Designing a minibinder against a plasmid maintenance system killer protein

An aspartate sits on a helix of the target, the plasmid maintenance system killer protein from Micrococcales, with a leucine, a valine and a small glycine-serine loop nearby. What should a 79-residue minibinder offer such a surface? Every complex described here is a computed model, and every outcome is a prediction drawn from those models rather than a measurement.

Target sequence: MEVLYSDKKLRQICTSDKAMRKAHPEPIPKNLRNRIKQLESALVVADVLDGLGKWHPLTGRGVLVYGASLSANYRLVVQFSETGSSCTAEVQSIEDYH

Starting binder: NKKKKKKMKMLLERMEQLLKKMPGAFRKFYELLKSGKFTEEDLEALKILMKIEAKTKEEARMYKRFLEYVKVYAALQKQ

Structure prediction before any mutation:
Amino acid sequence: MEVLYSDKKLRQICTSDKAMRKAHPEPIPKNLRNRIKQLESALVVADVLDGLGKWHPLTGRGVLVYGASLSANYRLVVQFSETGSSCTAEVQSIEDYH
Amino acid sequence: NKKKKKKMKMLLERMEQLLKKMPGAFRKFYELLKSGKFTEEDLEALKILMKIEAKTKEEARMYKRFLEYVKVYAALQKQ
Repeated sequence: MEVLYSDKKLRQICTSDKAMRKAHPEPIPKNLRNRIKQLESALVVADVLDGLGKWHPLTGRGVLVYGASLSANYRLVVQFSETGSSCTAEVQSIEDYH
Repeated sequence: NKKKKKKMKMLLERMEQLLKKMPGAFRKFYELLKSGKFTEEDLEALKILMKIEAKTKEEARMYKRFLEYVKVYAALQKQ
């Protein structure tokens, strides 16, 4: 599906191997590459949610907002949009959580 | 256009893979969709079949995934 980013720095971190490795130590770069590949290869939201990464809803953050594991302490936050024949994923943040 | 046709082909291929693991009754909906004869009545009948046939959470997720492919494919056909 089409993948969007909430800001330029986040896009660089998620799409440039140099930038992601500079921003975070392993295993975050490895898992981040895998999460972005999941988003890009998906035709529908269920393709992502049924995949690896412990995708889970973030209730209270908005409709179709989900978190996926990057490490023990970090997650990728993504908001999906489903409109007719169009599915998009907006990468919103990389967050520390417990 | 070529991007639309490629996406429609990919959707059919993914539906074919799921149908291998699904009860044979689901195939009629796939054939109706592929031939352009899929209706809103067929969509409602498919939803009912999913509820009847799903015995596990895994089956329910698989049938929901099939339904999502059907909806996107049908929407692309109308463009």

The binder, our first working design, faces the target with helices 1 and 4. Its Arg14, Arg65 and Tyr69 meet that aspartate, target Asp47, while its Met10 and Leu11 rest against target Leu43. All mutations are in the binder, and each variant is built from the working design and compared with it.

1. Problem: What does Tyr69→Ile, on helix 4, do? Solution: Predicted affinity falls sharply. The tyrosine lies against target Val44 and Asp47 and hydrogen-bonds to the latter. Isoleucine lacks both ring and hydroxyl, and either loss could matter, since the variant has no reliable modelled position.

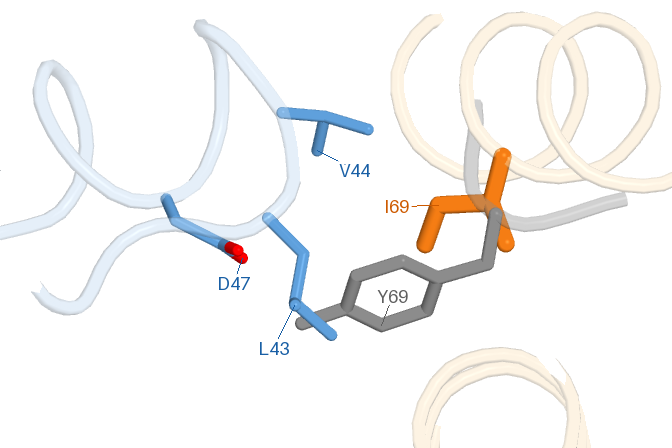
Tyr69→Ile near target Leu43, Val44 and Asp47, with the old side chain gray, the new one orange and target residues blue. Throughout, dashed lines are the polar contacts of just the one model drawn; the description keeps to bonds found in a majority of the models.

2. Problem: How do Met10→Phe, Glu68→Met, Val72→Tyr and Ala75→Tyr fare together? Solution: The variant ranks far lower. The original residues cover target Leu43, Val44, Ala46, Gly84 and Ser85. The added rings may crowd this surface, and methionine cannot replace Glu68's hydrogen bond to the target's Ala46 backbone, but no dependable complex emerges to test either idea.

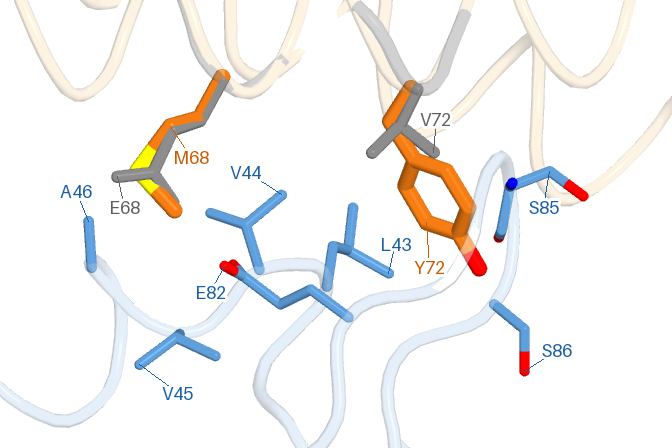
Glu68→Met and Val72→Tyr, overlaid on the earlier pose, near target Val44, Ala46 and Ser85.

3. Problem: What follows from Arg65→Gln on helix 4? Solution: The predicted effect is negative. Arginine touches target Ala46 and forms a salt bridge with Asp47. The shorter, neutral glutamine presumably gives up that bridge without an adequate substitute, and the binder's placement becomes uncertain.

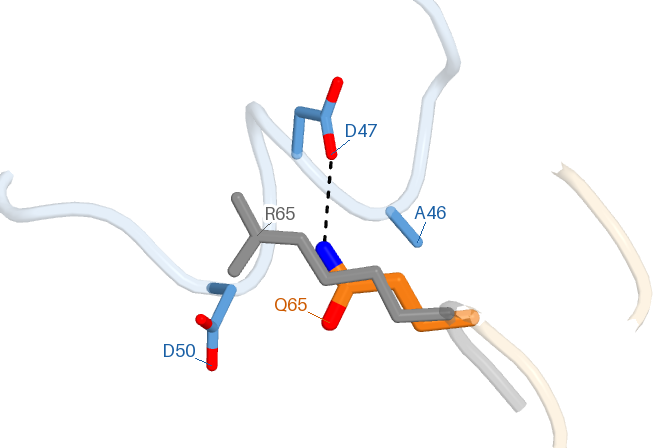
Arg65→Gln beside target Ala46, Asp47 and Asp50.

4. Problem: Where do Arg14→Asp, Arg65→Thr, Tyr69→His and Gln79→Arg leave the design? Solution: It ranks much lower, with no convincing fit. The salt bridges to target Asp47 lose their arginines, and Asp14 may repel that acid. The hydrogen bonds from Tyr69 to target Asp47 and from Gln79 to target Ser85 are also at risk, so no single mutation can be blamed.

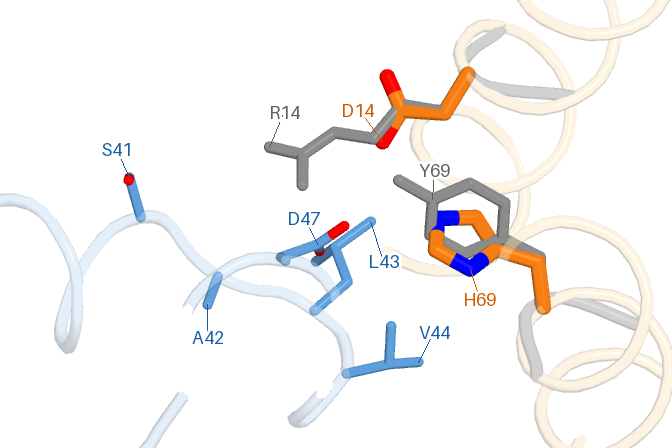
Arg14→Asp and Tyr69→His, overlaid on the earlier pose, near target Ser41, Leu43 and Asp47.

5. Problem: What if helix 4 takes Arg65→Gln, Glu68→His, Tyr69→Leu and Ala75→Ile? Solution: Predicted affinity drops steeply, and the docking is unresolved. Polar partners of target Ala46 and Asp47 are replaced, while a branched side chain succeeds the alanine beside target Gly84. The result agrees with variants 1 and 3 without isolating a cause.

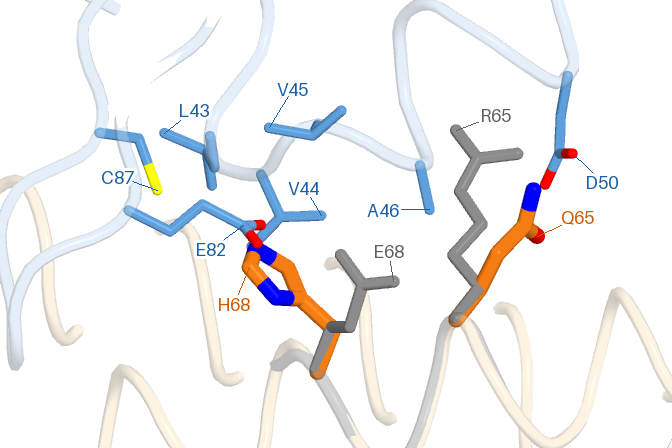
Glu68→His and Arg65→Gln, overlaid on the earlier pose, near target Ala46, Asp50 and Glu82.

6. Problem: How does Glu68→Val do alone? Solution: It ranks lower. Glutamate sits near the like charge of target Glu82, but it also contacts target Val44 and hydrogen-bonds to the Ala46 backbone. Valine's side chain offers no such bond, which may outweigh any relief from repulsion, though the model cannot place this variant securely.

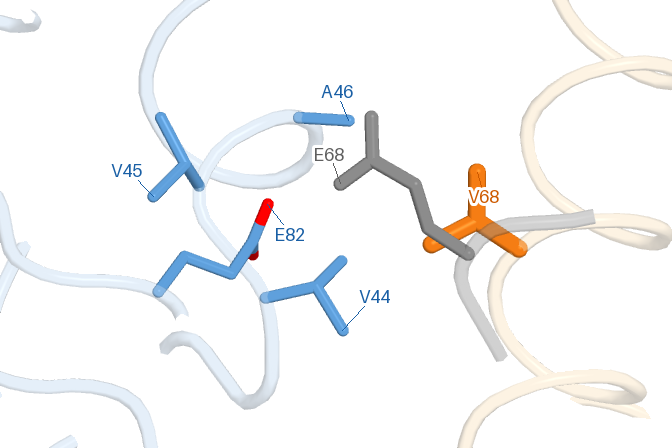
Glu68→Val beside target Val44, Val45, Ala46 and Glu82.

7. Problem: What happens when Arg65→Gln comes with Gln79→Arg, at the binder's tail? Solution: Predicted affinity falls, and no clear binding mode appears. The side chains that bridge to target Asp47 and hydrogen-bond to target Ser85 are both exchanged. Arg65→Gln is already unfavorable alone, and a positive charge at the tail apparently does not make up for it.

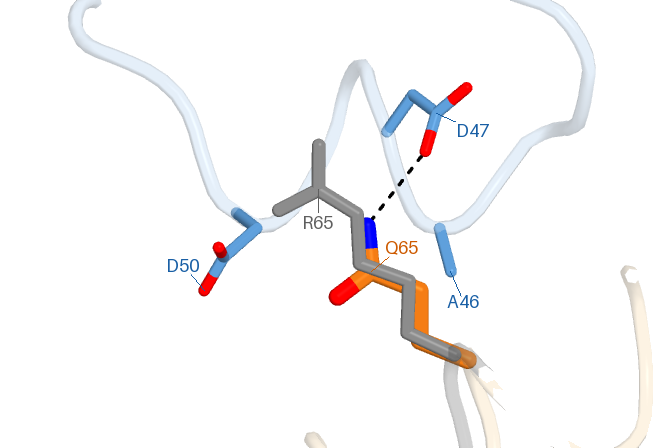
Arg65→Gln with target Ala46, Asp47 and Asp50.

8. Problem: What comes of Arg14→Lys, Lys51→Ala, Val72→His and Ala75→Ile? Solution: The predicted effect is negative, with the complex poorly defined. Lysine keeps the charge but may not span target Ser41 and Asp47 as arginine does. Larger residues at 72 and 75 could crowd target Ser85, while binder Lys51 has no lasting target contact to lose.

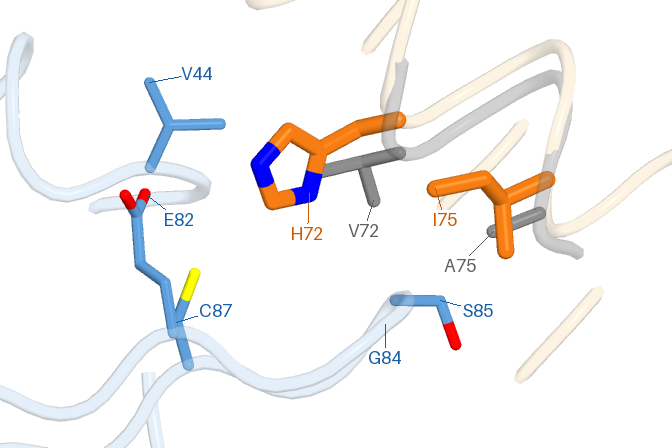
Val72→His and Ala75→Ile near target Val44, Gly84 and Ser85.

9. Problem: What does Arg65→His do? Solution: Predicted affinity rises, and this becomes the working design. Histidine stays against target Ala46 and trades the salt bridge for hydrogen bonds to target Asp47 and Asp50. Binder Val72 also gains contact with target Val44. Perhaps the compact, rigid ring positions its donors better than flexible arginine or glutamine can.

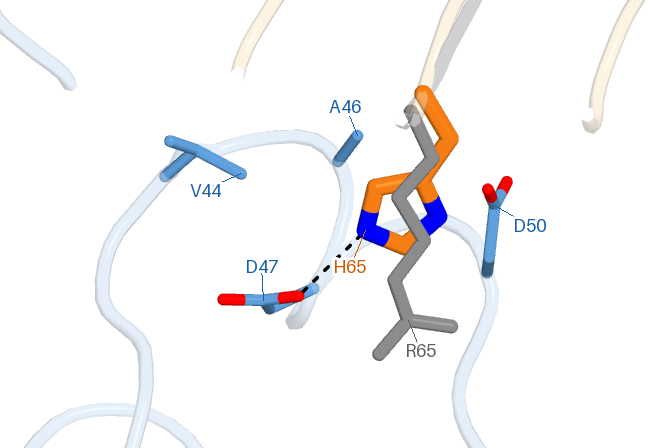
Arg65→His beside target Val44, Ala46, Asp47 and Asp50.

10. Problem: How do Glu68→Asp and Tyr69→Asp fare? Solution: The variant ranks far lower and finds no trustworthy placement. A shorter residue 68 may miss the target's Ala46 backbone. At 69, the ring covering target Val44 disappears, and an acid replaces the hydrogen-bond donor to target Asp47, probably inviting repulsion.

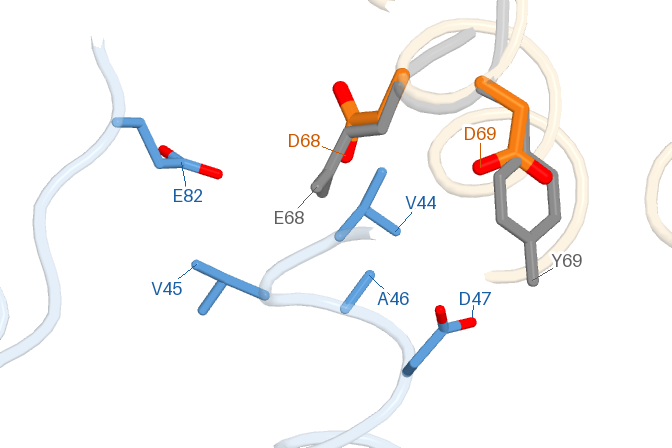
Glu68→Asp and Tyr69→Asp, overlaid on the earlier pose, near target Val44, Ala46 and Asp47.

11. Problem: What about Tyr69→Lys? Solution: The predicted effect is strongly negative. Lysine could in principle pair with target Asp47, yet no settled complex results. Together with variant 1, this suggests that neither positive charge nor hydrophobicity alone matches tyrosine's combination of a broad ring and a hydroxyl.

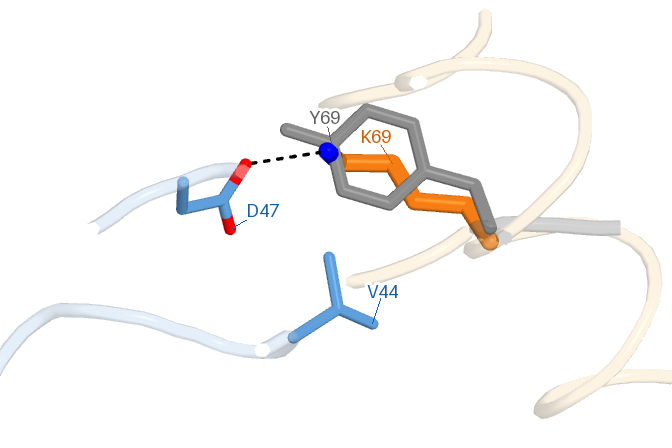
Tyr69→Lys beside target Val44 and Asp47.

12. Problem: What follows from Ile48→Ala on helix 3 and Lys64→Asn on helix 4? Solution: The variant ranks higher, and both mutations join the working design. Neither position touches the target consistently, before or after, so the contacts do not explain the gain.

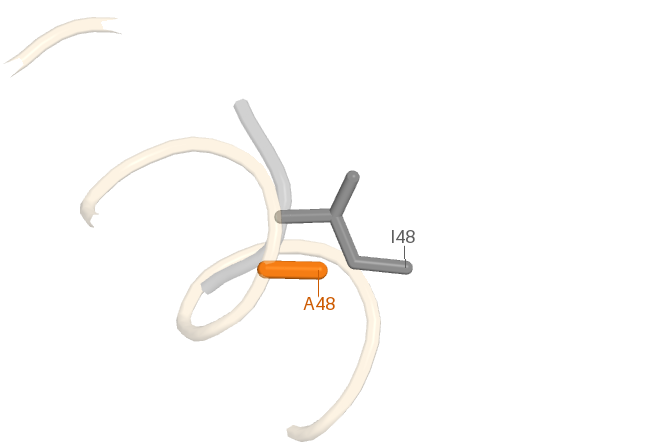
Ile48→Ala, with no target residue near enough to draw.

13. Problem: Where do His65→Arg and Ala75→Gln take the design? Solution: Predicted affinity falls a long way. Arginine forms salt bridges with target Asp47 and Asp50, and glutamine still meets target Gly84 and Ser85, but binder Val72 parts from target Val44. That echoes variant 9 and hints that close seating matters more than charge pairing, although Gln75 may share the responsibility.

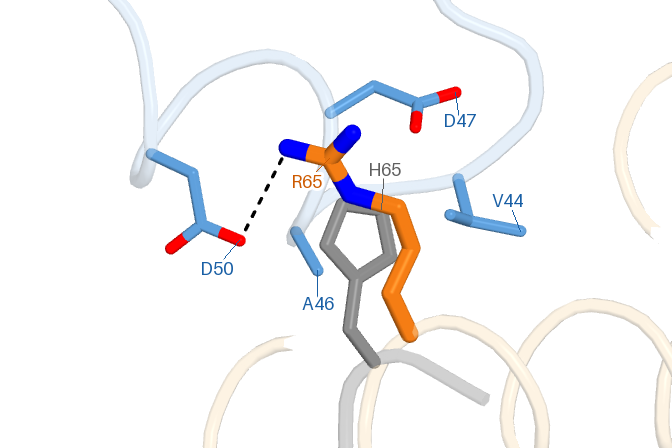
His65→Arg beside target Val44, Ala46, Asp47 and Asp50.

14. Problem: What comes of Lys5→Glu, Glu41→Lys, Lys57→Glu and Glu68→Gln? Solution: The predicted effect is positive, and all four are carried forward. Only residue 68 keeps steady contact with the target. Glutamine retains the packing and the bond to the target's Ala46 backbone, adds a hydrogen bond to the Val45 backbone, and removes the like charge near target Glu82. It is a plausible source of the gain, but the three charge reversals may contribute.

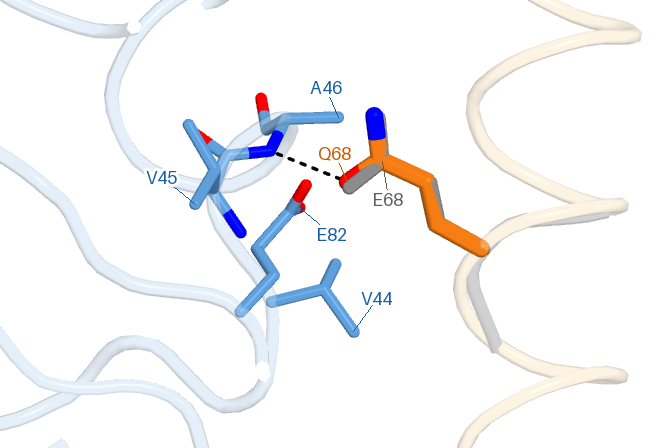
Glu68→Gln beside target Val44, Val45, Ala46 and Glu82.

15. Problem: How do Glu58→Lys, His65→Arg, Leu67→Tyr and Gln68→Glu fare? Solution: This variant ranks lower. Glu68 loses the bond to target Val45 and again sits near target Glu82. Arg65 bridges target Asp47 and Asp50, while binder Val72 once more leaves target Val44. These reversions are the likelier causes, since positions 58 and 67 make no stable target contact.

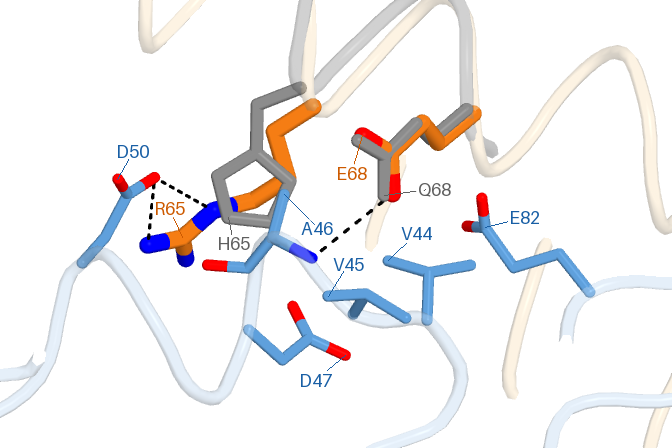
Gln68→Glu and His65→Arg near target Val45, Asp47, Asp50 and Glu82.

16. Problem: What does Ala75→Gly, late in helix 4, do? Solution: Predicted affinity falls. Alanine nestles against target Gly84 and Ser85, whereas glycine only grazes Ser85. The missing methyl probably costs packing, and glycine may also loosen the helix.

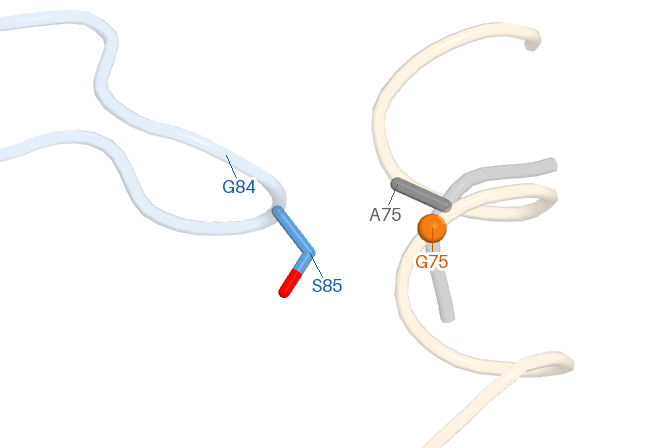
Ala75→Gly beside target Gly84 and Ser85.

17. Problem: What about Arg14→Phe on helix 1? Solution: It ranks far lower. Arginine hydrogen-bonds to the target's Ser41 backbone, lies along Leu43 and pairs with Asp47. Phenylalanine could supply only the packing, which may be why the variant cannot be placed with confidence.

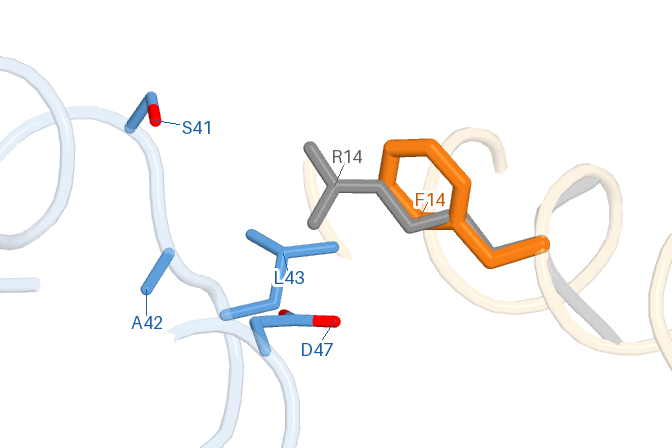
Arg14→Phe, overlaid on the earlier pose, near target Ser41, Leu43 and Asp47.

18. Problem: What happens with Leu11→Phe and His65→Val? Solution: The predicted effect is large and negative. Phe11 reaches target Val44 as well as Leu43, and binder Tyr69 picks up target Leu43. However, Val65 touches only target Ala46, losing the bonds to Asp47 and Asp50. Binder Gln68 also loses its bond to target Ala46, and Val72 its contact with target Val44. The extra packing seems insufficient to repay these losses.

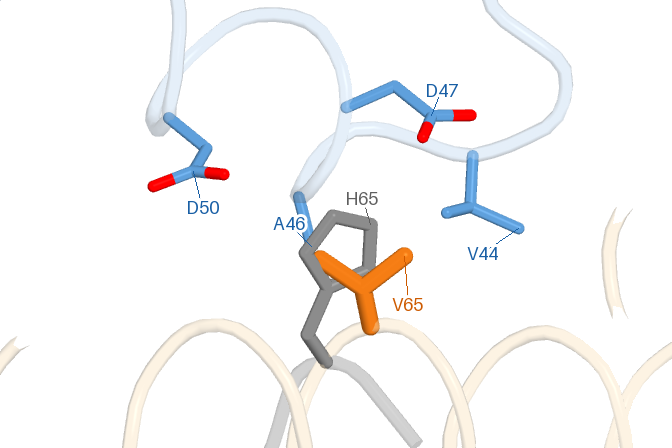
His65→Val beside target Val44, Ala46, Asp47 and Asp50.

The best design is variant 14, which ranks far higher than the start and has a confidently predicted interface. It carries Lys5→Glu, Glu41→Lys, Ile48→Ala, Lys57→Glu, Lys64→Asn, Arg65→His and Glu68→Gln.

Final binder: NKKKEKKMKMLLERMEQLLKKMPGAFRKFYELLKSGKFTEKDLEALKALMKIEAKTEEEARMYNHFLQYVKVYAALQKQ

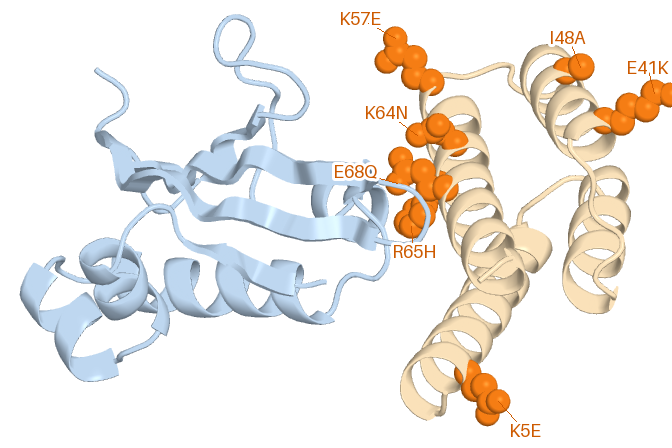
The final complex, with the target pale blue, the binder pale orange and side chains that differ from the start as orange spheres.

So what does this target want? Around target Asp47, the predictions favor hydrogen-bond donors that also pack: binder Arg14, Tyr69 and His65, the last reaching target Asp50 too. At binder position 68 they favor a polar side chain that reaches the target backbone, probably best a neutral amide. Toward the target's Gly84 and Ser85 they favor keeping the compact Val72 and Ala75. Binder Met10 and Leu11 cover target Leu43, and Lys7, Leu76 and Gln79 meet target Ser85, though none of these five is tested alone.

The predictions argue against purely nonpolar replacements at 14, 68 and 69, and against glycine at 75. On the weaker evidence of combined mutations, they also disfavor valine at 65, acids facing target Asp47, and bulk at 72 and 75. Even on this acidic patch, added salt bridges do not guarantee higher predicted affinity.